A nanobody against a RelE/StbE family toxin

The site on this RelE/StbE family addiction module toxin posed a mixed chemical problem. Greasy side chains on its strands lay beside loops rich in acidic and basic residues, so a binder had to cover nonpolar surface without burying charges unpaired. All structures and binding outcomes here were computed, and none came from an assay.

Target sequence: MRRLIWAKAFRRALKRIVKQRPDILPKVEKALRLLAEDPFHPELHSHKLKGQLERMWACSIDYDNRILFMFLKNPDSGADDVLLVSMGTHQEVY

Starting nanobody (VHH) sequence: QVQLQESGGGLVQAGGSLRLSCAASGSISSRSGMGWYRQAPGKQREFVAISLHRKTVYAGSVKGRFTISRDNAKNTVYLQMNSLEPEDTAVYYCNVITRSSDYWGQGTQVTVSA

Backbone model:
């Protein structure tokens, strides 16, 4: 399993969104579990971003909401870590 | 290809400040990421911060006490560390990520005494 690293902005975004929409929390938890197990799991719909976000990826929480993440090298394991950069709707994360 | 040289580490009392620098040799793009990790004895390497093209990302654990900045003309990244705590004691590593490769510095020791 990959280590998930929580960026400050991701923690803040999750707290805000769950306060507004508590029903999203189980969907976020499922997405995080899948990211730790396999970031390319089909249910995540992970895709690479382009332009100024070139080293970044996005995956789906639901139809409207995304997690923005990056892979970071981990010298202590054979798998990269996943840096959770931000989350929210398309307009909020891009 | 790219060589990294950290400086600015040392011993400081709790509540103090340090500024780390990391100069990269060779040609790196402004679109490359330049960042900082740290490793305390007996622990895994921990992400601290990275400066990307027009985006800065911090680990939640540094709680606004650290500021990353970058001087592209000098190929140098900085980490300003304020309100230091003993838990910040670690070897701090500079990291550069390009489109295809990751580069690491040798590390600089930061020790925060109570």

Numbering ran sequentially along each chain, without an antibody scheme. At the start, the binder's framework met the target's Arg3, Ile5, Trp6, Leu72, Pro75, Asp76 and Leu83. CDR2 reached the target's Lys8, Gln52, Met56, Met70 and Leu83, while CDR1 and CDR3 approached its Glu54, and CDR3 also its Arg55 and Lys73. Each mutant was compared with the template, meaning the best design up to that point.

1. Predicted affinity with Y58N in CDR2 and I97L in CDR3: a decline from the template. The binder's Asn58 kept the main-chain hydrogen bond to target Lys8. Leu97 only grazed target Arg55 and Met70, whereas isoleucine had rested against that arginine, and the binder's Arg99 lost its salt bridge to target Glu54. The looser CDR3 contacts may have been the cost.

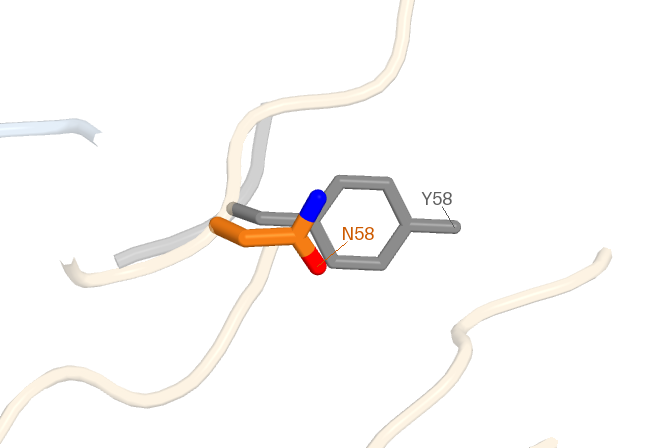
Y58N, with no target residue near enough to draw, in the close-up colours of gray for the old side chain, orange for the new and blue for the target. Here and below, any dashes link polar atoms that lie close in one sampled model; the text counts only contacts that most of the models share.

2. The mutant with R54Y and Y58E, both in CDR2, was predicted to bind the target better. The binder's Arg54 had only brushed target Gln52. Tyrosine lay against the target's Gln52, Leu53 and Met56 and hydrogen-bonded to the backbone of its Glu54, while Glu58 kept the main-chain bond to target Lys8. A ring with a polar tip plausibly suited this partly greasy loop, though neither swap was isolated. Both were carried forward.

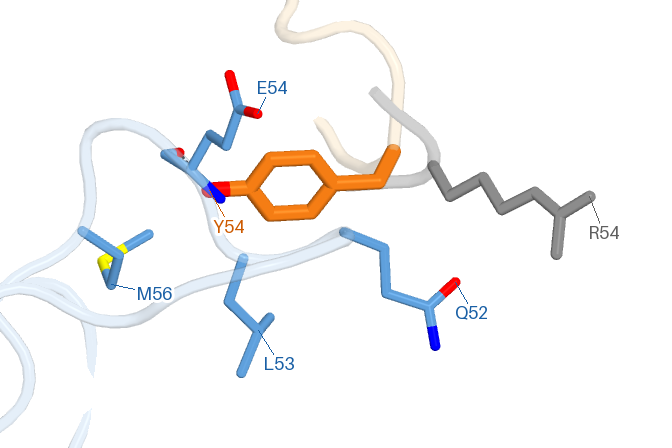
R54Y beside the target's Gln52, Leu53, Glu54 and Met56.

3. Y54G with I97L was strongly unfavorable for predicted binding. Glycine kept none of the tyrosine's hold on the target loop, and a new contact between the binder's His53 and target Glu54 apparently did not compensate. Leu97 met target Arg55 as isoleucine had, which pointed to the missing ring as the main loss.

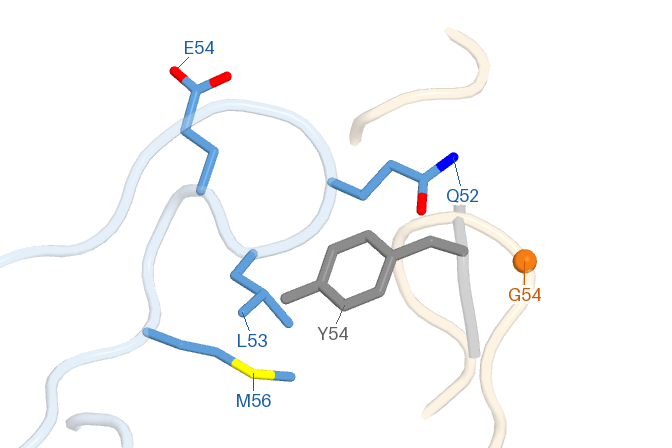
Y54G beside the target's Gln52, Leu53, Glu54 and Met56.

4. Given Y54H in CDR2 and D102F in CDR3, the binder was expected to bind far less strongly. The template's Tyr54 had covered the target loop and its Asp102 had leaned on target Lys73. The mutant could not be placed reliably on the target, so contacts offered no explanation.

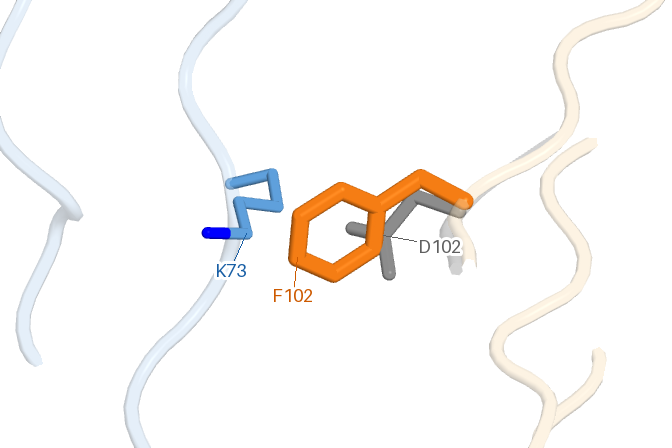
D102F near target Lys73, with the mutant laid onto the template's pose.

5. Predicted affinity with L52F and A59G in CDR2, plus I97L: below the template. The binder's Phe52 extended the leucine's contact with target Met70 to Arg55 and Met56, and Leu97 stayed against target Arg55. Next to Gly59, however, the binder's Gly60 lost its main-chain bond to target Trp6. Consecutive glycines may have made that stretch too flexible.

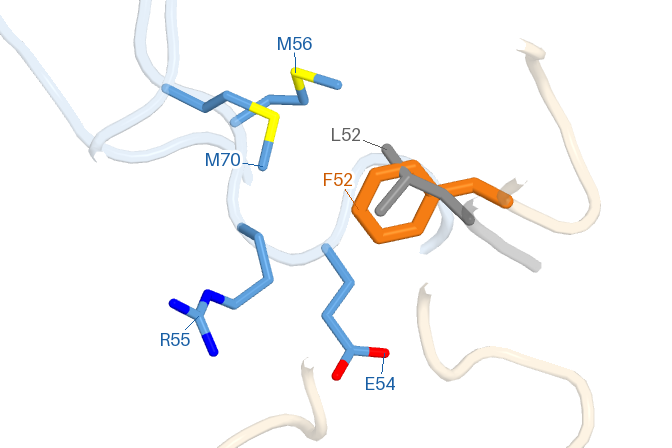
L52F among the target's Glu54, Arg55, Met56 and Met70.

6. The mutant pairing R31K in CDR1 with Y54G was predicted to bind much worse. Although still positive, the binder's Lys31 did not keep the arginine's salt bridge to target Glu54, and Gly54 again lost hold of the loop. The binder's His53 picked up target Leu53 and the Glu54 backbone, seemingly a poor substitute.

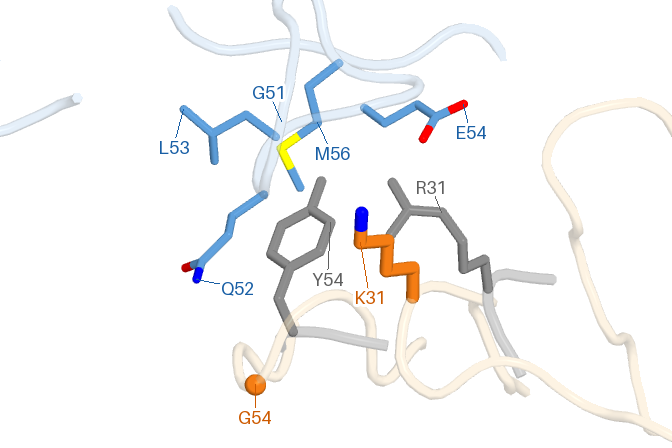
Y54G and R31K near the target loop from Gly51 to Glu54, and Met56.

7. L52K in CDR2 with T98E in CDR3 was computed to be highly unfavorable for binding. The binder's Lys52 left target Met70 for Met56 and the Glu54 backbone. Its Tyr54 came off target Gln52 and Leu53, and its Arg31 lost the salt bridge. Since Glu98 kept the backbone bond to target Arg55, the likelier cause was a charge placed where leucine had met a nonpolar partner.

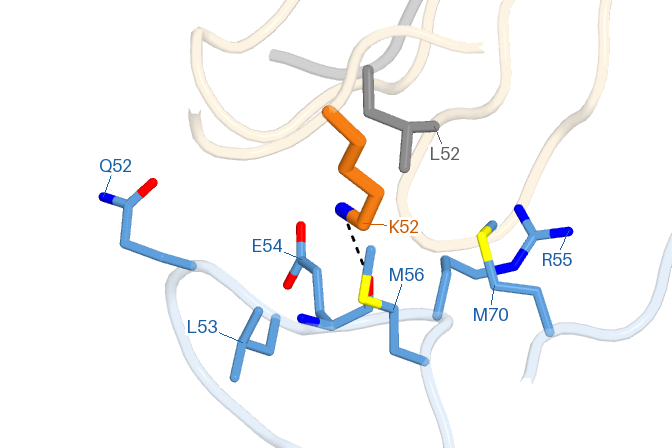
L52K near the target loop from Gln52 to Met56, and Met70.

8. With R31Y in CDR1 and D102N in CDR3, the binder was expected to bind about as strongly as before. Its Tyr31 made no lasting contact, giving up the salt bridge to target Glu54, while Asn102 leaned on target Lys73 as aspartate had. Unless the swaps offset each other, neither original charge was essential. The template was kept.

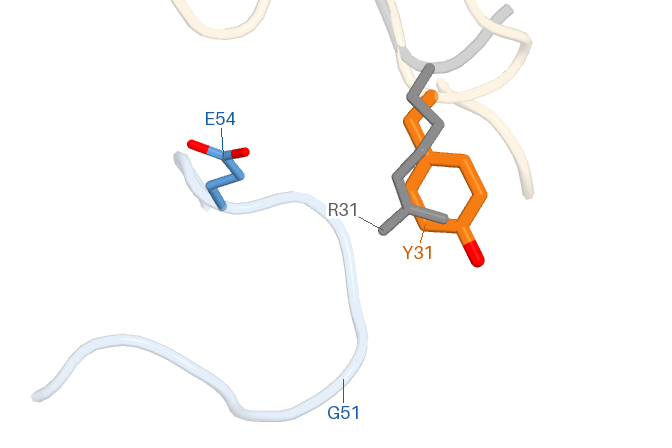
R31Y near the target's Gly51 and Glu54.

9. Predicted affinity with Y54F in CDR2 and R99N in CDR3: lower than the template's. The binder's Phe54 still met target Gln52 and Met56, but lost Leu53 and, lacking a hydroxyl, the bond to the Glu54 backbone. Asn99 could not replace the arginine's salt bridge to target Glu54, and the binder's Thr98 lost its bond to target Arg55. Either swap could have accounted for the drop.

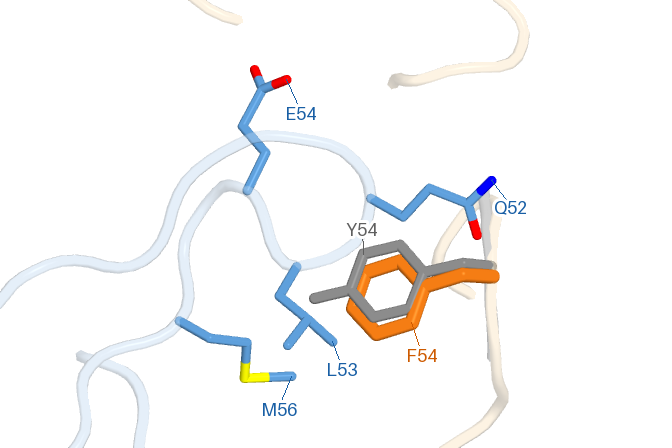
Y54F beside the target's Gln52, Leu53, Glu54 and Met56.

10. The mutant carrying Y54D, E58T and I97L was predicted to bind far worse. The binder's Asp54 only skimmed target Leu53, Leu97 loosened from target Arg55, and framework contacts shifted, though Thr58 kept the main-chain bond to target Lys8. A short acid probably could not cover the loop, and may have been repelled by target Glu54.

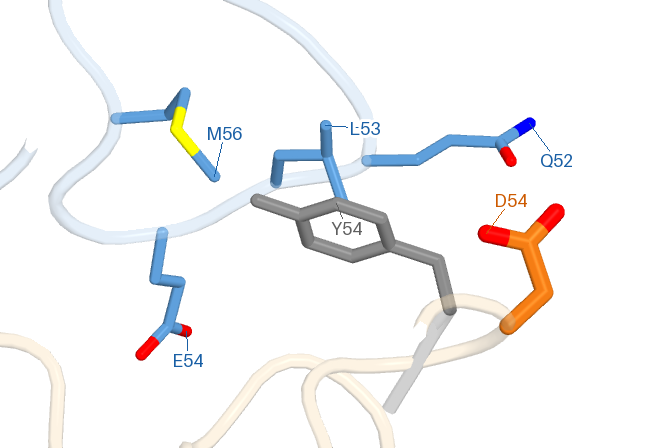
Y54D beside the target's Gln52, Leu53, Glu54 and Met56.

11. R31V in CDR1 with L52R in CDR2 was very unfavorable for modelled binding. The binder's Val31 gave up the salt bridge, a loss tolerated in mutant 8. Arg52 abandoned target Met70 for the Glu54 backbone, and the binder's Tyr54 lost that same backbone along with target Leu53 and Met56. As with lysine, a long cation here seemed to dislodge the tyrosine.

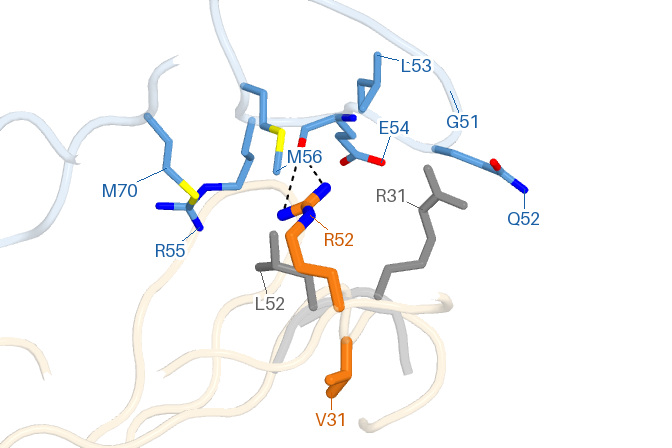
L52R and R31V near the target loop from Gly51 to Met56, and Met70.

12. Once given I50L and Y54F, both in CDR2, the binder was expected to bind less strongly. Its Leu50 sat more closely against target Met70 than isoleucine had, and Phe54 retained target Gln52, Leu53 and Met56. The evident loss was the hydrogen bond to the target's Glu54 backbone, suggesting that the hydroxyl mattered, though a cost from I50L could not be excluded.

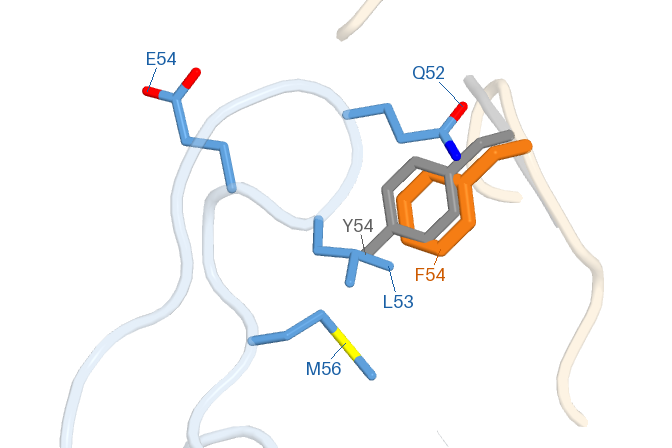
Y54F with the target's Gln52, Leu53, Glu54 and Met56.

13. Predicted affinity with E58Y in CDR2 and R99P in CDR3: a step down from the template. Restoring the binder's Tyr58 left the main-chain bond to target Lys8 intact. Pro99 lost the salt bridge to target Glu54 and only brushed Arg55. That loss, or proline's constraint on the loop, was the more visible explanation.

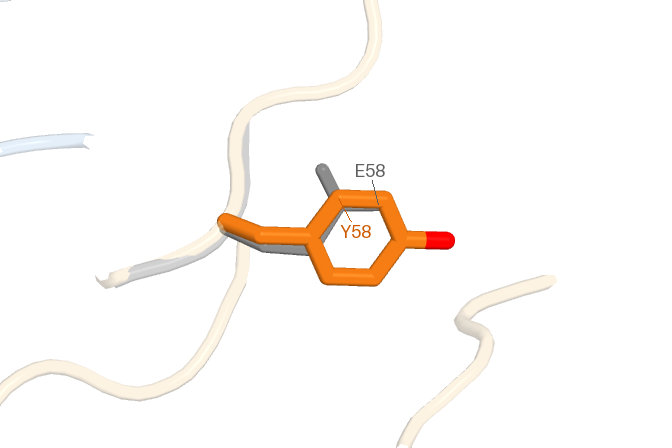
E58Y, with no target residue close enough to be drawn.

14. The mutant with K55R in CDR2 and I97E in CDR3 was predicted to bind better. The binder's Ile97 had merely rested against target Arg55. Glutamate formed a salt bridge and a backbone hydrogen bond with that arginine, and also bonded to the backbone of target Lys73, although the binder's Thr98 lost its own bond to the arginine. The binder's new Arg55, like the lysine, touched the target only lightly, so charge pairing was the likelier source of the gain. Both swaps entered the template.

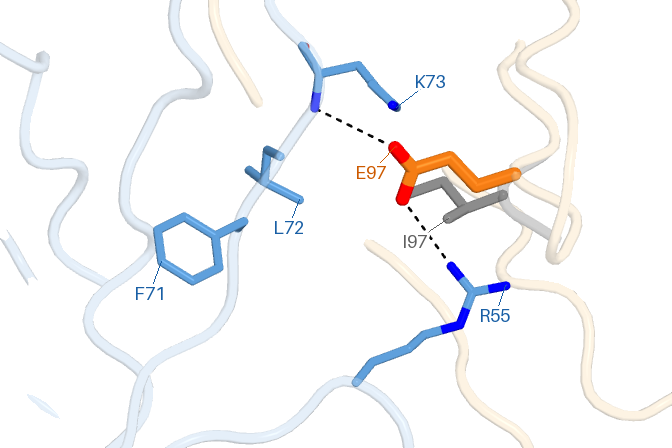
I97E among the target's Arg55, Phe71, Leu72 and Lys73.

15. A59V in CDR2 with S100D in CDR3 was unfavorable for predicted binding. The binder's Val59 added a faint touch of target Ile5 to the alanine's light contacts with Trp6, Ala7 and Lys8, and the binder's Arg55 settled against target Val85. Neither serine nor aspartate at position 100 held the target. The contacts did not explain the decline.

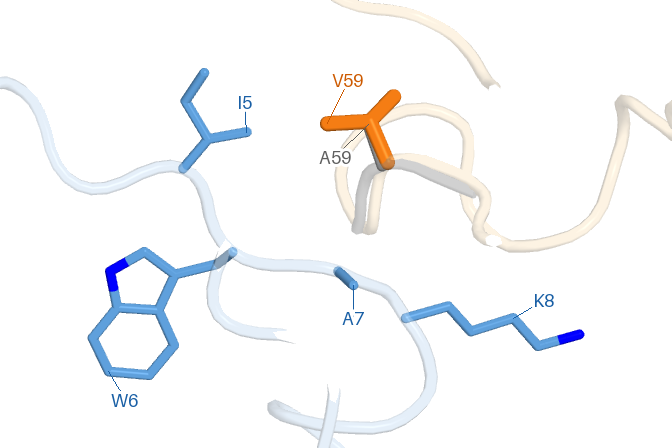
A59V beside the target's Ile5, Trp6, Ala7 and Lys8.

16. With Y54W and A59W, both in CDR2, the binder was expected to bind much less strongly. Its Trp54 still covered target Gln52, Leu53 and Met56, but bonded to the backbone of Gln52 instead of Glu54. Trp59 lay against target Ile5 and no longer brushed Trp6, Ala7 or Lys8. Either large ring may have strained the fit.

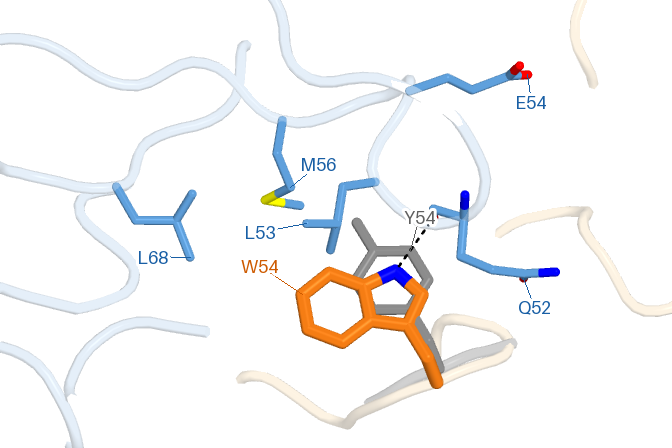
Y54W among the target's Gln52, Leu53, Glu54, Met56 and Leu68.

17. Predicted affinity with R31G, Y54G and S100D, one in each CDR: a decline from the template. The binder's Gly31 lost the salt bridge to target Glu54, Gly54 lost the loop contacts, and Asp100 found no partner. The binder's His53 also lost a bond to the target's Gln52 backbone. The drop was smaller than in the earlier Y54G mutants, perhaps because Glu97 now anchored CDR3.

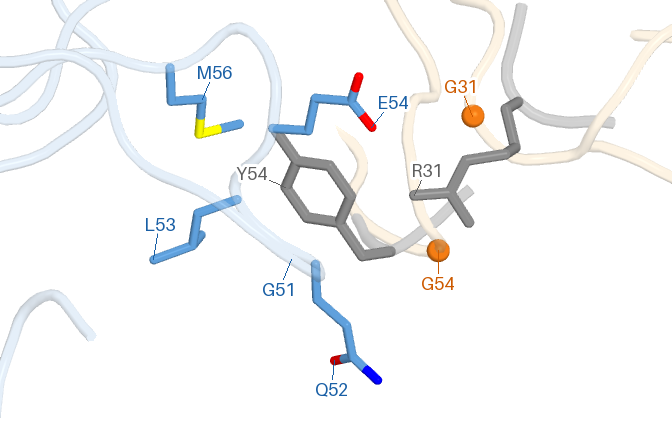
Y54G and R31G near the target loop from Gly51 to Glu54, and Met56.

18. The mutant with A59V in CDR2 and S101I and D102Y in CDR3 was predicted to bind better. The binder's Val59 made the same light contacts as in mutant 15, Ile101 held the target no more than serine had, and Tyr102 replaced aspartate against target Lys73. Elsewhere, the binder's Leu52, His53 and Arg55 gained contact with the target's Arg55, Glu54 and Val85, respectively. An aromatic ring can lie well along a lysine chain, but no single swap could be credited. All three were kept.

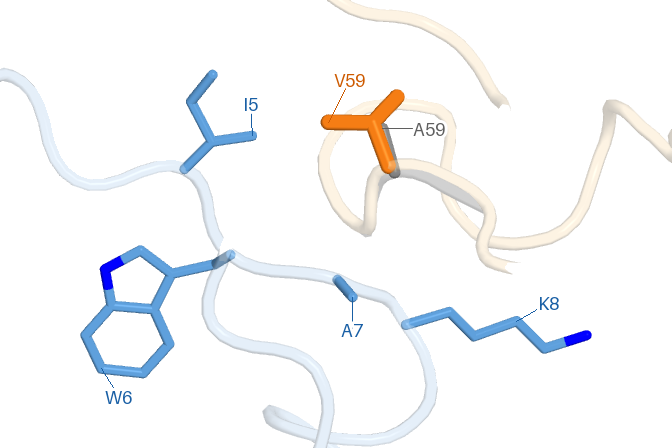
A59V with the target's Ile5, Trp6, Ala7 and Lys8.

Mutant 18 was the best design overall, carrying R54Y, K55R, Y58E, A59V, I97E, S101I and D102Y. It was predicted to bind far better than the starting nanobody, with a confidently modelled interface.

Final sequence: QVQLQESGGGLVQAGGSLRLSCAASGSISSRSGMGWYRQAPGKQREFVAISLHYRTVEVGSVKGRFTISRDNAKNTVYLQMNSLEPEDTAVYYCNVETRSIYYWGQGTQVTVSA

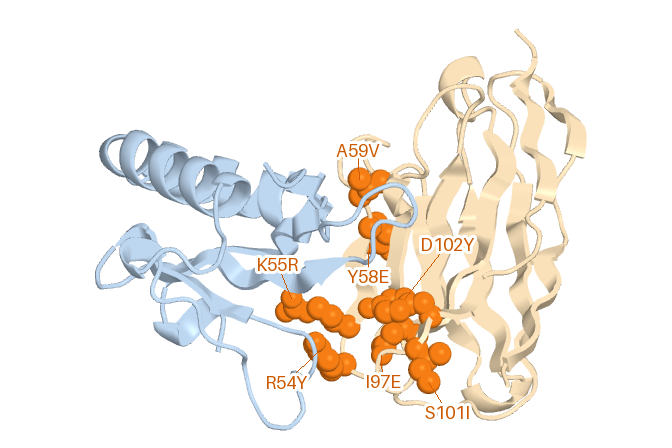
The whole final complex, with the target in pale blue, the binder in pale orange and side chains that differ from the start as orange spheres.

The predictions favored a binder that held the target's loop from Gln52 to Met56 with both CDR2 and CDR3, although swaps always came in groups and individual preferences remained inferences. The clearest was tyrosine at binder position 54, offering a ring for target Gln52, Leu53 and Met56 and a hydroxyl for the Glu54 backbone. Glutamate at binder position 97 suited target Arg55, leucine at 52 suited target Met70, and tyrosine at 102 was compatible with target Lys73. The binder's Arg31 paired with target Glu54 but appeared replaceable.

The rest of the modelled interface relied on the binder's Phe47 and Val57 covering the nonpolar strands, its Gln44, Arg45 and Trp104 meeting the target's Pro75 and Asp76, and main-chain bonds from binder positions 58 and 60 to target Lys8 and Trp6. Of these, only position 58 was varied, and its bond survived every side chain tried.

The predictions disfavored mutants that replaced the binder's Tyr54, even with another aromatic, or put a positive charge at position 52. With less certainty, they also argued against losing the binder's Arg99, and against leucine at 97, aspartate at 100, and glycine or tryptophan at 59.